# Side-chain substitutions in a minibinder against Haemophilus influenzae LptA

The target was LptA from Haemophilus influenzae, a periplasmic protein that helps carry lipopolysaccharide to the outer membrane. The site lay mostly on β-strands toward the N-terminal end of the sequence shown, along with adjoining loops, and presented both nonpolar and polar side chains.

Target sequence: LKDDVNQPINIVSDNQSLDMEKSVVTFTDNVVITQGSIVIKANKVVITRPAEKSGKKETVEAFGTPVTFHQQLDNGKPVDGKANKVHYDLGNEFLTLTNNAELKQLDSKINGSVITYDVKKQQLKANGNGKSRVTTVLIPSQLQQAKGK

Starting binder, 65 residues: MTKLEKIEKLFKEKSKEAYEAYKEYRASGEDDLEELFNYVMEYLNERGKHFDIEIIFDFMEEVGQ

In silico complex, binder last:
Amino acid sequence: LKDDVNQPINIVSDNQSLDMEKSVVTFTDNVVITQGSIVIKANKVVITRPAEKSGKKETVEAFGTPVTFHQQLDNGKPVDGKANKVHYDLGNEFLTLTNNAELKQLDSKINGSVITYDVKKQQLKANGNGKSRVTTVLIPSQLQQAKGK
Amino acid sequence: MTKLEKIEKLFKEKSKEAYEAYKEYRASGEDDLEELFNYVMEYLNERGKHFDIEIIFDFMEEVGQ
């Protein structure tokens, strides 16, 4: 849902710890992150505070075999993703799925080593193999967005 | 203010359940910040409550000073 990015982000897990020296919080075992209709399930989630006052937000990274991602689209259809690592960029509102990444949306399924998904626009942002290349991929939601917005 | 006092204020302003957990932890005479974090998280988990990630970010900021 478009409003998902404005919802609180909640984390639940079986275990958690804070390491003050490293400025790291770690969640382990049955980790679930929710934000509105967004659900991320992982074995481990690591939150790291940036060194010094860099102006950057904390990093949120999820690890699993696989990490799964789910979001309900505004049209009522689901988006489902999986990868062994997922980074949630809270500032830019992107998920980056890395290592055996798959994203499934409507009739489309995309596989790659790296997939970037725009959570607010609810569409594929980039698909690549972990190199500095951006691949333009035509998917049904991008066609619908161009027609209906 | 001490780190504990800043964290008390944070929880009191942001989460009723975290503030209750804070008070229980401190009533035992404990003052370890890493143990406090875990205590609060377990307190919430036992009650089926969730922690807004922004409160976690604020906690990390206060203890990292």

All structures and binding outcomes described here were computed, and none was measured in an experiment.

In the starting model, binder helix 3 ran along target S13, Q16, L18 and M20. The following binder loop passed target N10 and V12, and helix 4 met a patch that included target I9, V25, F27, I47 and R49. Each candidate was made from the baseline, meaning the best design up to that point, and compared with it.

## Candidate 1: H50→G

Binder H50, in the loop between helices 3 and 4, rested against target N10 and V12. With glycine in its place, the candidate was predicted to bind worse, and the baseline stayed.

G50 only grazed target N10, I11 and V12, although the backbone of binder F51 gained hydrogen bonds to that strand. These apparently did not offset the lost side chain or the extra flexibility of glycine.

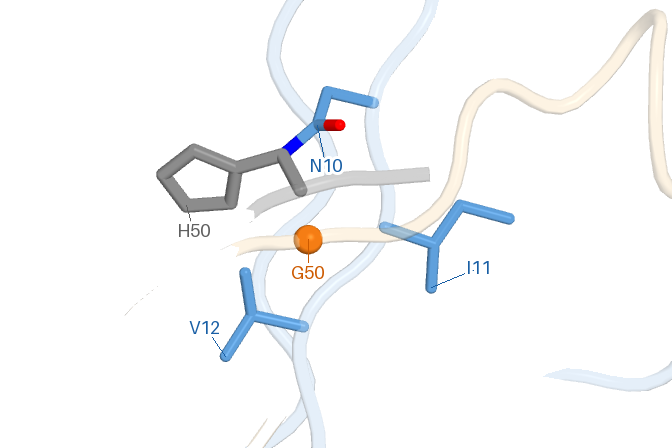
Binder H50→G beside target N10, I11 and V12, with the old side chain in gray, the new one in orange and target residues in blue. These views use one predicted model apiece and draw its polar contacts as dashes; a bond that most other predictions lack is treated as absent in the text.

## Candidate 2: F57→D

Aspartate replaced binder F57, whose ring reached from helix 4 to target I47, E58 and L90. Predicted binding became far weaker, so the substitution was dropped.

The binder could no longer be placed reliably on the target, leaving no new contacts to interpret. The likely cost was the loss of a large nonpolar surface, compounded by a negative charge near target E58.

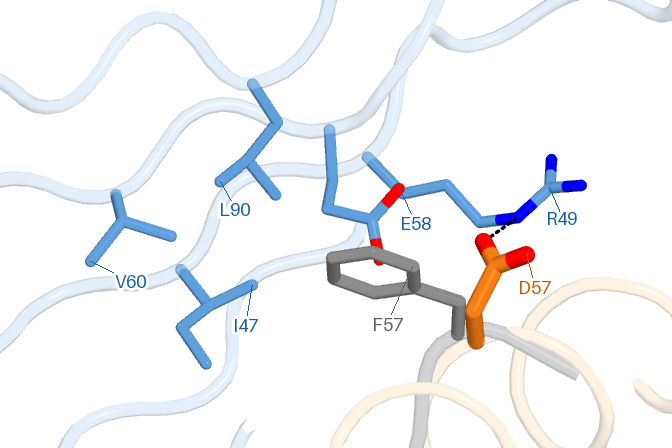
Binder F57→D with target I47, R49, E58, V60 and L90.

## Candidate 3: E61→D

Binder E61, on helix 4, lay against target R49 and was shortened to aspartate. This candidate was predicted to bind about as well as the baseline and was not adopted.

D61 kept the contact and formed a salt bridge with target R49, while binder H50 lost target V12 and binder I56 lost target F27. The gains and losses may have cancelled.

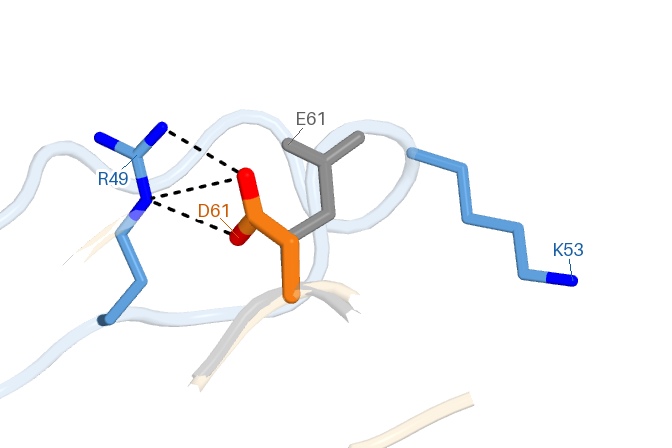
Binder E61→D with target R49 and K53.

## Candidate 4: E42→D

The same shortening was applied to binder E42, a helix 3 residue hydrogen-bonded to target Q16. Predicted binding was essentially unchanged, and glutamate stayed.

D42 still made that hydrogen bond, which suggested that either length of acidic side chain could reach the glutamine.

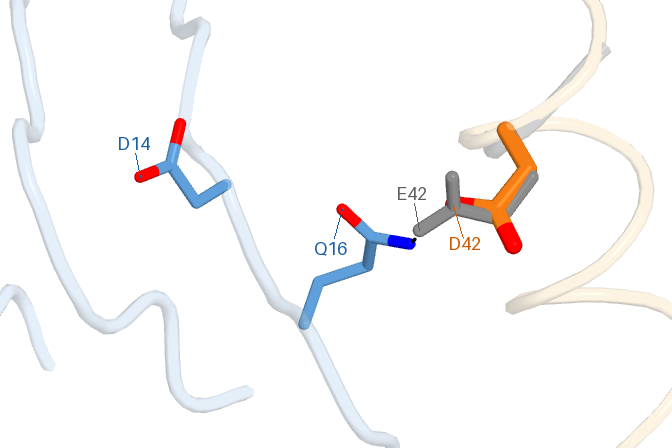
Binder E42→D with target D14 and Q16.

## Candidate 5: F51→M

Binder F51, a loop residue in only glancing contact with target I9, N10 and I11, became methionine. The candidate was predicted to bind more tightly and became the baseline.

M51 touched the same residues just as lightly, so the contacts did not explain the gain. A flexible side chain may simply have suited the loop better than a rigid ring.

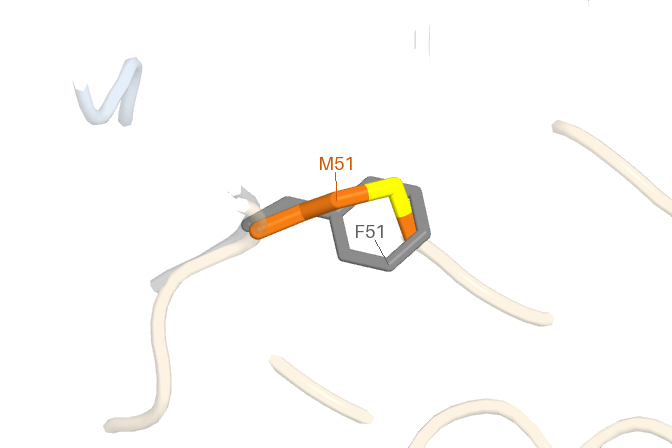
Binder F51→M, with no target residue close enough to be drawn.

## Candidate 6: N45→S and H50→N

Serine replaced binder N45, which hydrogen-bonded from helix 3 to the backbone of target S13. Asparagine replaced binder H50, which leaned on target N10 and V12. The pair was predicted to bind more weakly, and neither substitution was kept.

N50 preserved the histidine's contacts, but S45 found no lasting partner, and binder I53 lost target I11. Serine was plausibly too short to reach the target backbone, though its effect was not isolated.

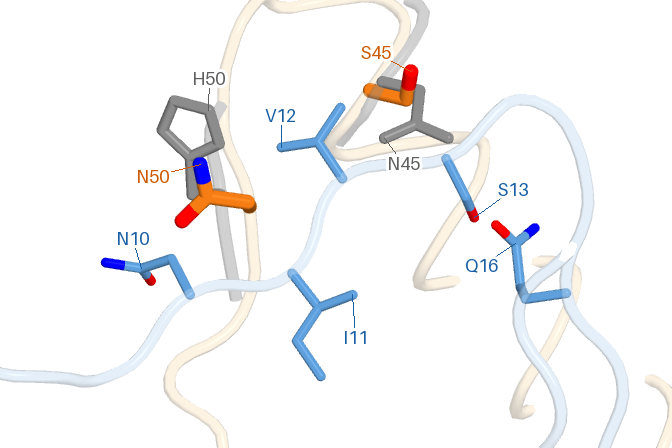
Binder N45→S and H50→N with target N10, I11, V12, S13 and Q16.

## Candidate 7: M41→H

Binder M41 sat against target Q16 from helix 3. Changing it to histidine gave a candidate predicted to bind far worse, so methionine was retained.

H41 touched target Q16 and F27 and added a hydrogen bond to Q16, while the bond between binder N38 and that glutamine shifted to one involving backbone. A stiff, polar ring may have been costly to bury where a flexible, nonpolar chain had fitted, whatever new contacts it made.

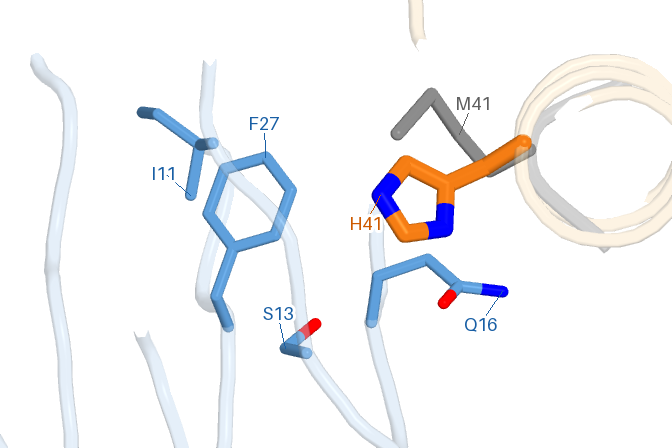
Binder M41→H with target I11, S13, Q16 and F27.

## Candidate 8: R26→K

Binder R26, on helix 2, had no consistent contact with the target and was exchanged for lysine. The prediction showed no real change in binding, and the baseline stood.

K26 did not engage the target either, as might be expected for a conservative swap outside the interface. Binder N45 lost its bond to the target S13 backbone without an evident penalty, a caution against blaming that bond alone for candidate 6.

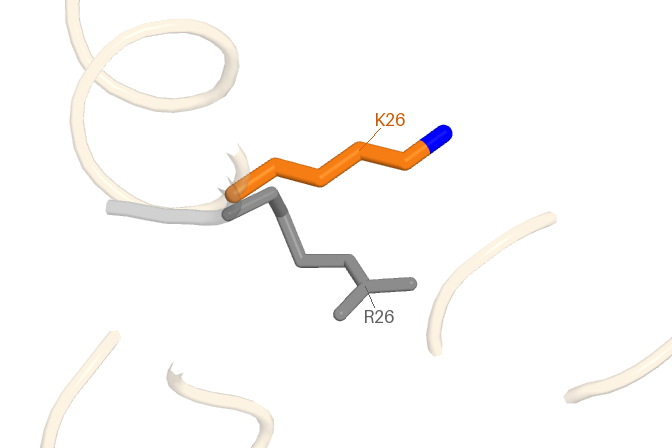
Binder R26→K, with no target residue near enough to show.

## Candidate 9: E34→V

Valine replaced binder E34 on helix 3. The glutamate had contacted target L18 and M20 and hydrogen-bonded to the M20 backbone, while sitting near the like charge of target D19. The candidate was predicted to bind much more weakly and was set aside.

V34 reached only target M20, and binder N38 and E42 both lost their hydrogen bonds to target Q16. Glutamate's reach and backbone bond probably outweighed any charge repulsion. Valine's β-branching, which helices tolerate poorly, may have added to the cost.

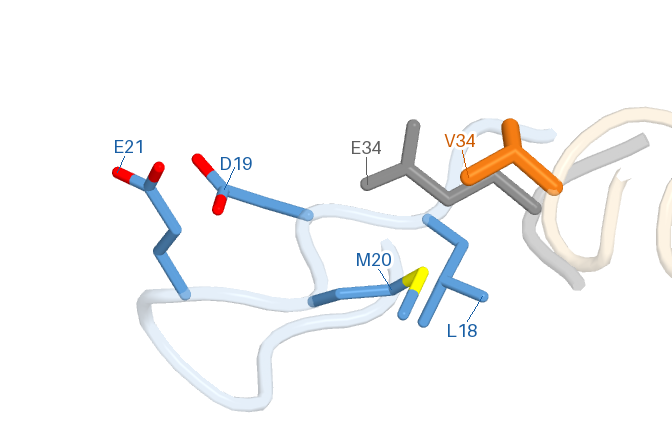
Binder E34→V with target L18, D19, M20 and E21.

## Candidate 10: L33→P and D52→N

Binder L33, which met target M20 from helix 3, became proline. Binder D52, a loop residue brushing target P8, I9 and N10, became asparagine. Predicted binding was far worse, and both were discarded.

Each new residue kept its predecessor's contacts, but target Q16 lost its bonds to binder N38 and E42 and gained one to N45. Proline lacks a backbone amide hydrogen and could have disturbed helix 3, although this pairing could not assign the loss to either substitution.

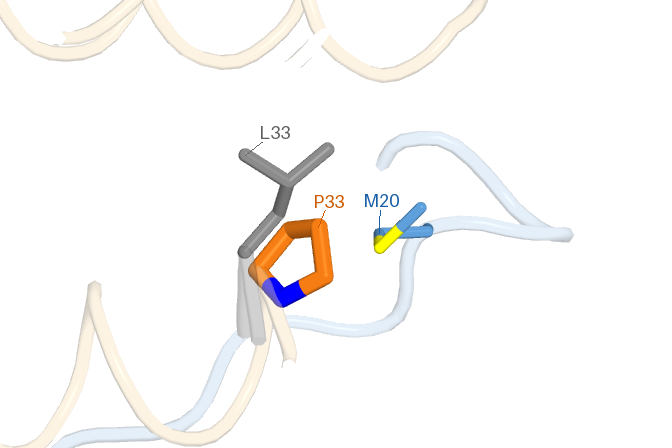
Binder L33→P with target M20.

## Candidate 11: I53→F

Binder I53, on helix 4, nestled against target I9, I11 and I47 and shared a backbone-to-backbone hydrogen bond with I9. The phenylalanine version was predicted to bind far more weakly, so isoleucine stayed.

F53 kept those interactions and also reached target N10, I33 and V60, but binder M60 lost target I47 and T48. The larger ring may have overfilled its space and shifted the rest of helix 4.

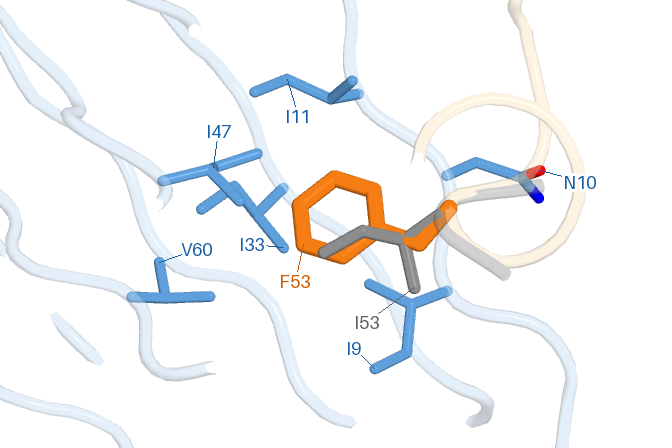
Binder I53→F with target I9, N10, I11, I33, I47 and V60.

## Candidate 12: M41→D and D52→L

Aspartate replaced binder M41, which lay against target Q16, and leucine replaced binder D52, which skimmed target P8, I9 and N10. This candidate was predicted to bind much worse and was not carried forward.

The model gave no dependable binding arrangement. A charge at position 41 was a plausible cause, given the earlier result with polar histidine, but leucine in the loop could also have contributed.

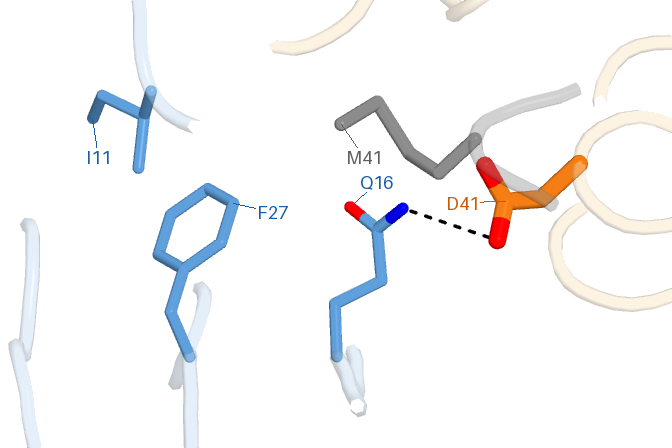
Binder M41→D with target I11, Q16 and F27.

## Candidate 13: L33→P and E42→D

Binder L33, next to target M20, again became proline, while binder E42, bonded to target Q16, became aspartate. Weaker binding was predicted, and the baseline was kept.

Both contacts survived, though binder N45 lost its bond to the target S13 backbone. Because E42→D alone had made little difference on the starting design, proline was the likelier cause, perhaps through strain in helix 3.

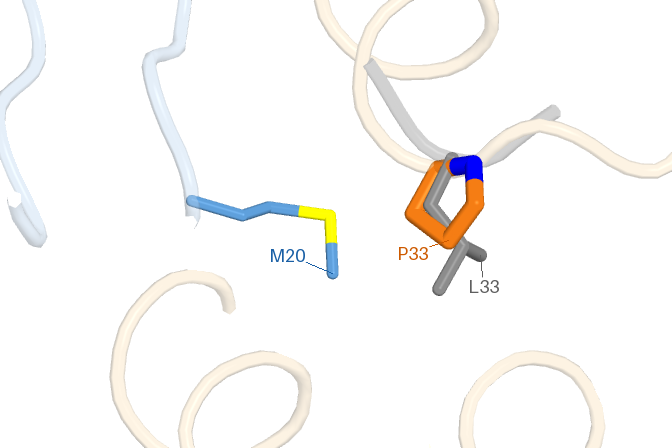
Binder L33→P beside target M20.

## Candidate 14: E42→N

Binder E42, still hydrogen-bonded to target Q16, was changed to asparagine. The candidate was predicted to bind better, and N42 joined M51 in the baseline.

N42 kept the hydrogen bond, and no other contacts changed. Aspartate, nearly the same size, had brought no gain, so charge was a likelier explanation than length. A neutral amide may have eased repulsion from nearby target D14.

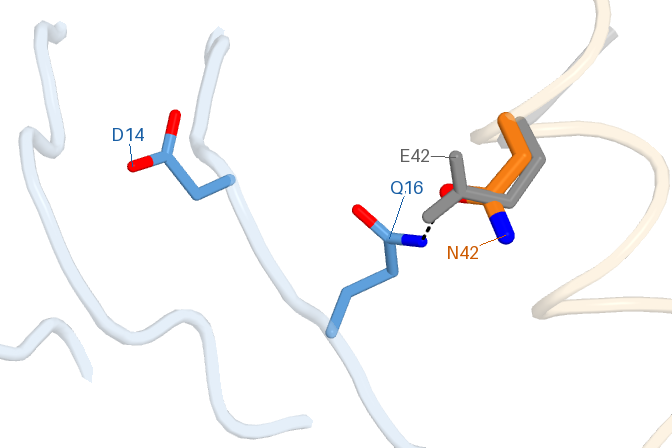
Binder E42→N with target D14 and Q16.

## Candidate 15: H50→G and V63→A

Glycine replaced binder H50, which contacted target N10 and V12. Alanine replaced binder V63, which met target M20 from helix 4. Together they gave a candidate predicted to bind more tightly, and both entered the baseline.

G50 only skimmed target N10, I11 and V12, while A63 still reached target M20. Binder M41 gained target F27, and binder N45 gained contact with target V12 and a hydrogen bond to Q16. Meanwhile, binder F37 lost target Q16 and S17, and binder M60 lost target I47.

The smaller residues may have let the binder settle differently. H50→G alone had been unfavorable on the starting design, but M51 and N42 were now present and V63→A was never tried alone, so neither substitution could take the credit.

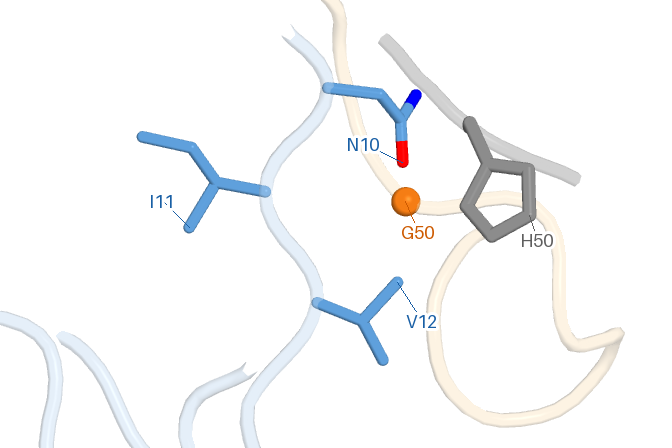
Binder H50→G with target N10, I11 and V12.

## Candidate 16: F59→I

Binder F59, on helix 4, rested on target L18 and was replaced by isoleucine. Predicted binding stayed about level, so the baseline kept phenylalanine.

I59 made only faint contact with target L18, and binder E61 lost a salt bridge to target R49. Binder F37 picked up target Q16, S17 and F27, which may have compensated.

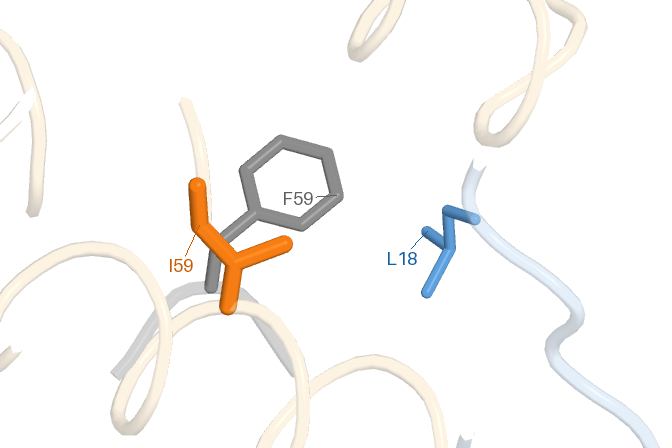
Binder F59→I with target L18.

## The final design: E42→N, H50→G, F51→M and V63→A

Candidate 15 was the best overall. It was predicted to bind far better than the starting design, and its interface was modelled with confidence.

Final binder sequence: MTKLEKIEKLFKEKSKEAYEAYKEYRASGEDDLEELFNYVMNYLNERGKGMDIEIIFDFMEEAGQ

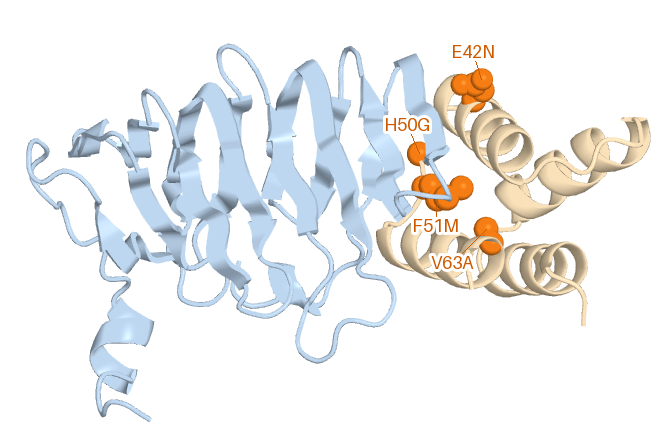
The whole final complex, with the target in pale blue, the binder in pale orange and the side chains that differ from the start as orange spheres.

## What this target wanted from a binder

On binder helix 4, the predictions favored nonpolar side chains of the appropriate size: isoleucine at 53 against target I9 and I47, and phenylalanine at 57 against target I47 and L90. Binder positions 59 and 61 tolerated conservative changes. Binder F37 and M60 both contacted target V25 but were never varied, so their importance was untested.

On helix 3, the predictions favored glutamate at 34 to reach the target M20 backbone, flexible nonpolar methionine at 41, and a neutral amide at 42. In the final model, binder N38, N42 and N45 all hydrogen-bonded to target Q16. Binder residues 49 to 53 held target I9, N10 and I11 largely through hydrogen bonds involving backbone. Methionine was preferred to phenylalanine at 51, while glycine at 50 was favored only in the company of N42, M51 and A63.

The predictions argued against a charge at binder position 57, an aromatic ring at 53, a polar residue at 41, valine at 34 and probably proline at 33. Extra contacts were a poor guide on their own, since both H41 and F53 touched more of the target in designs predicted to bind far worse.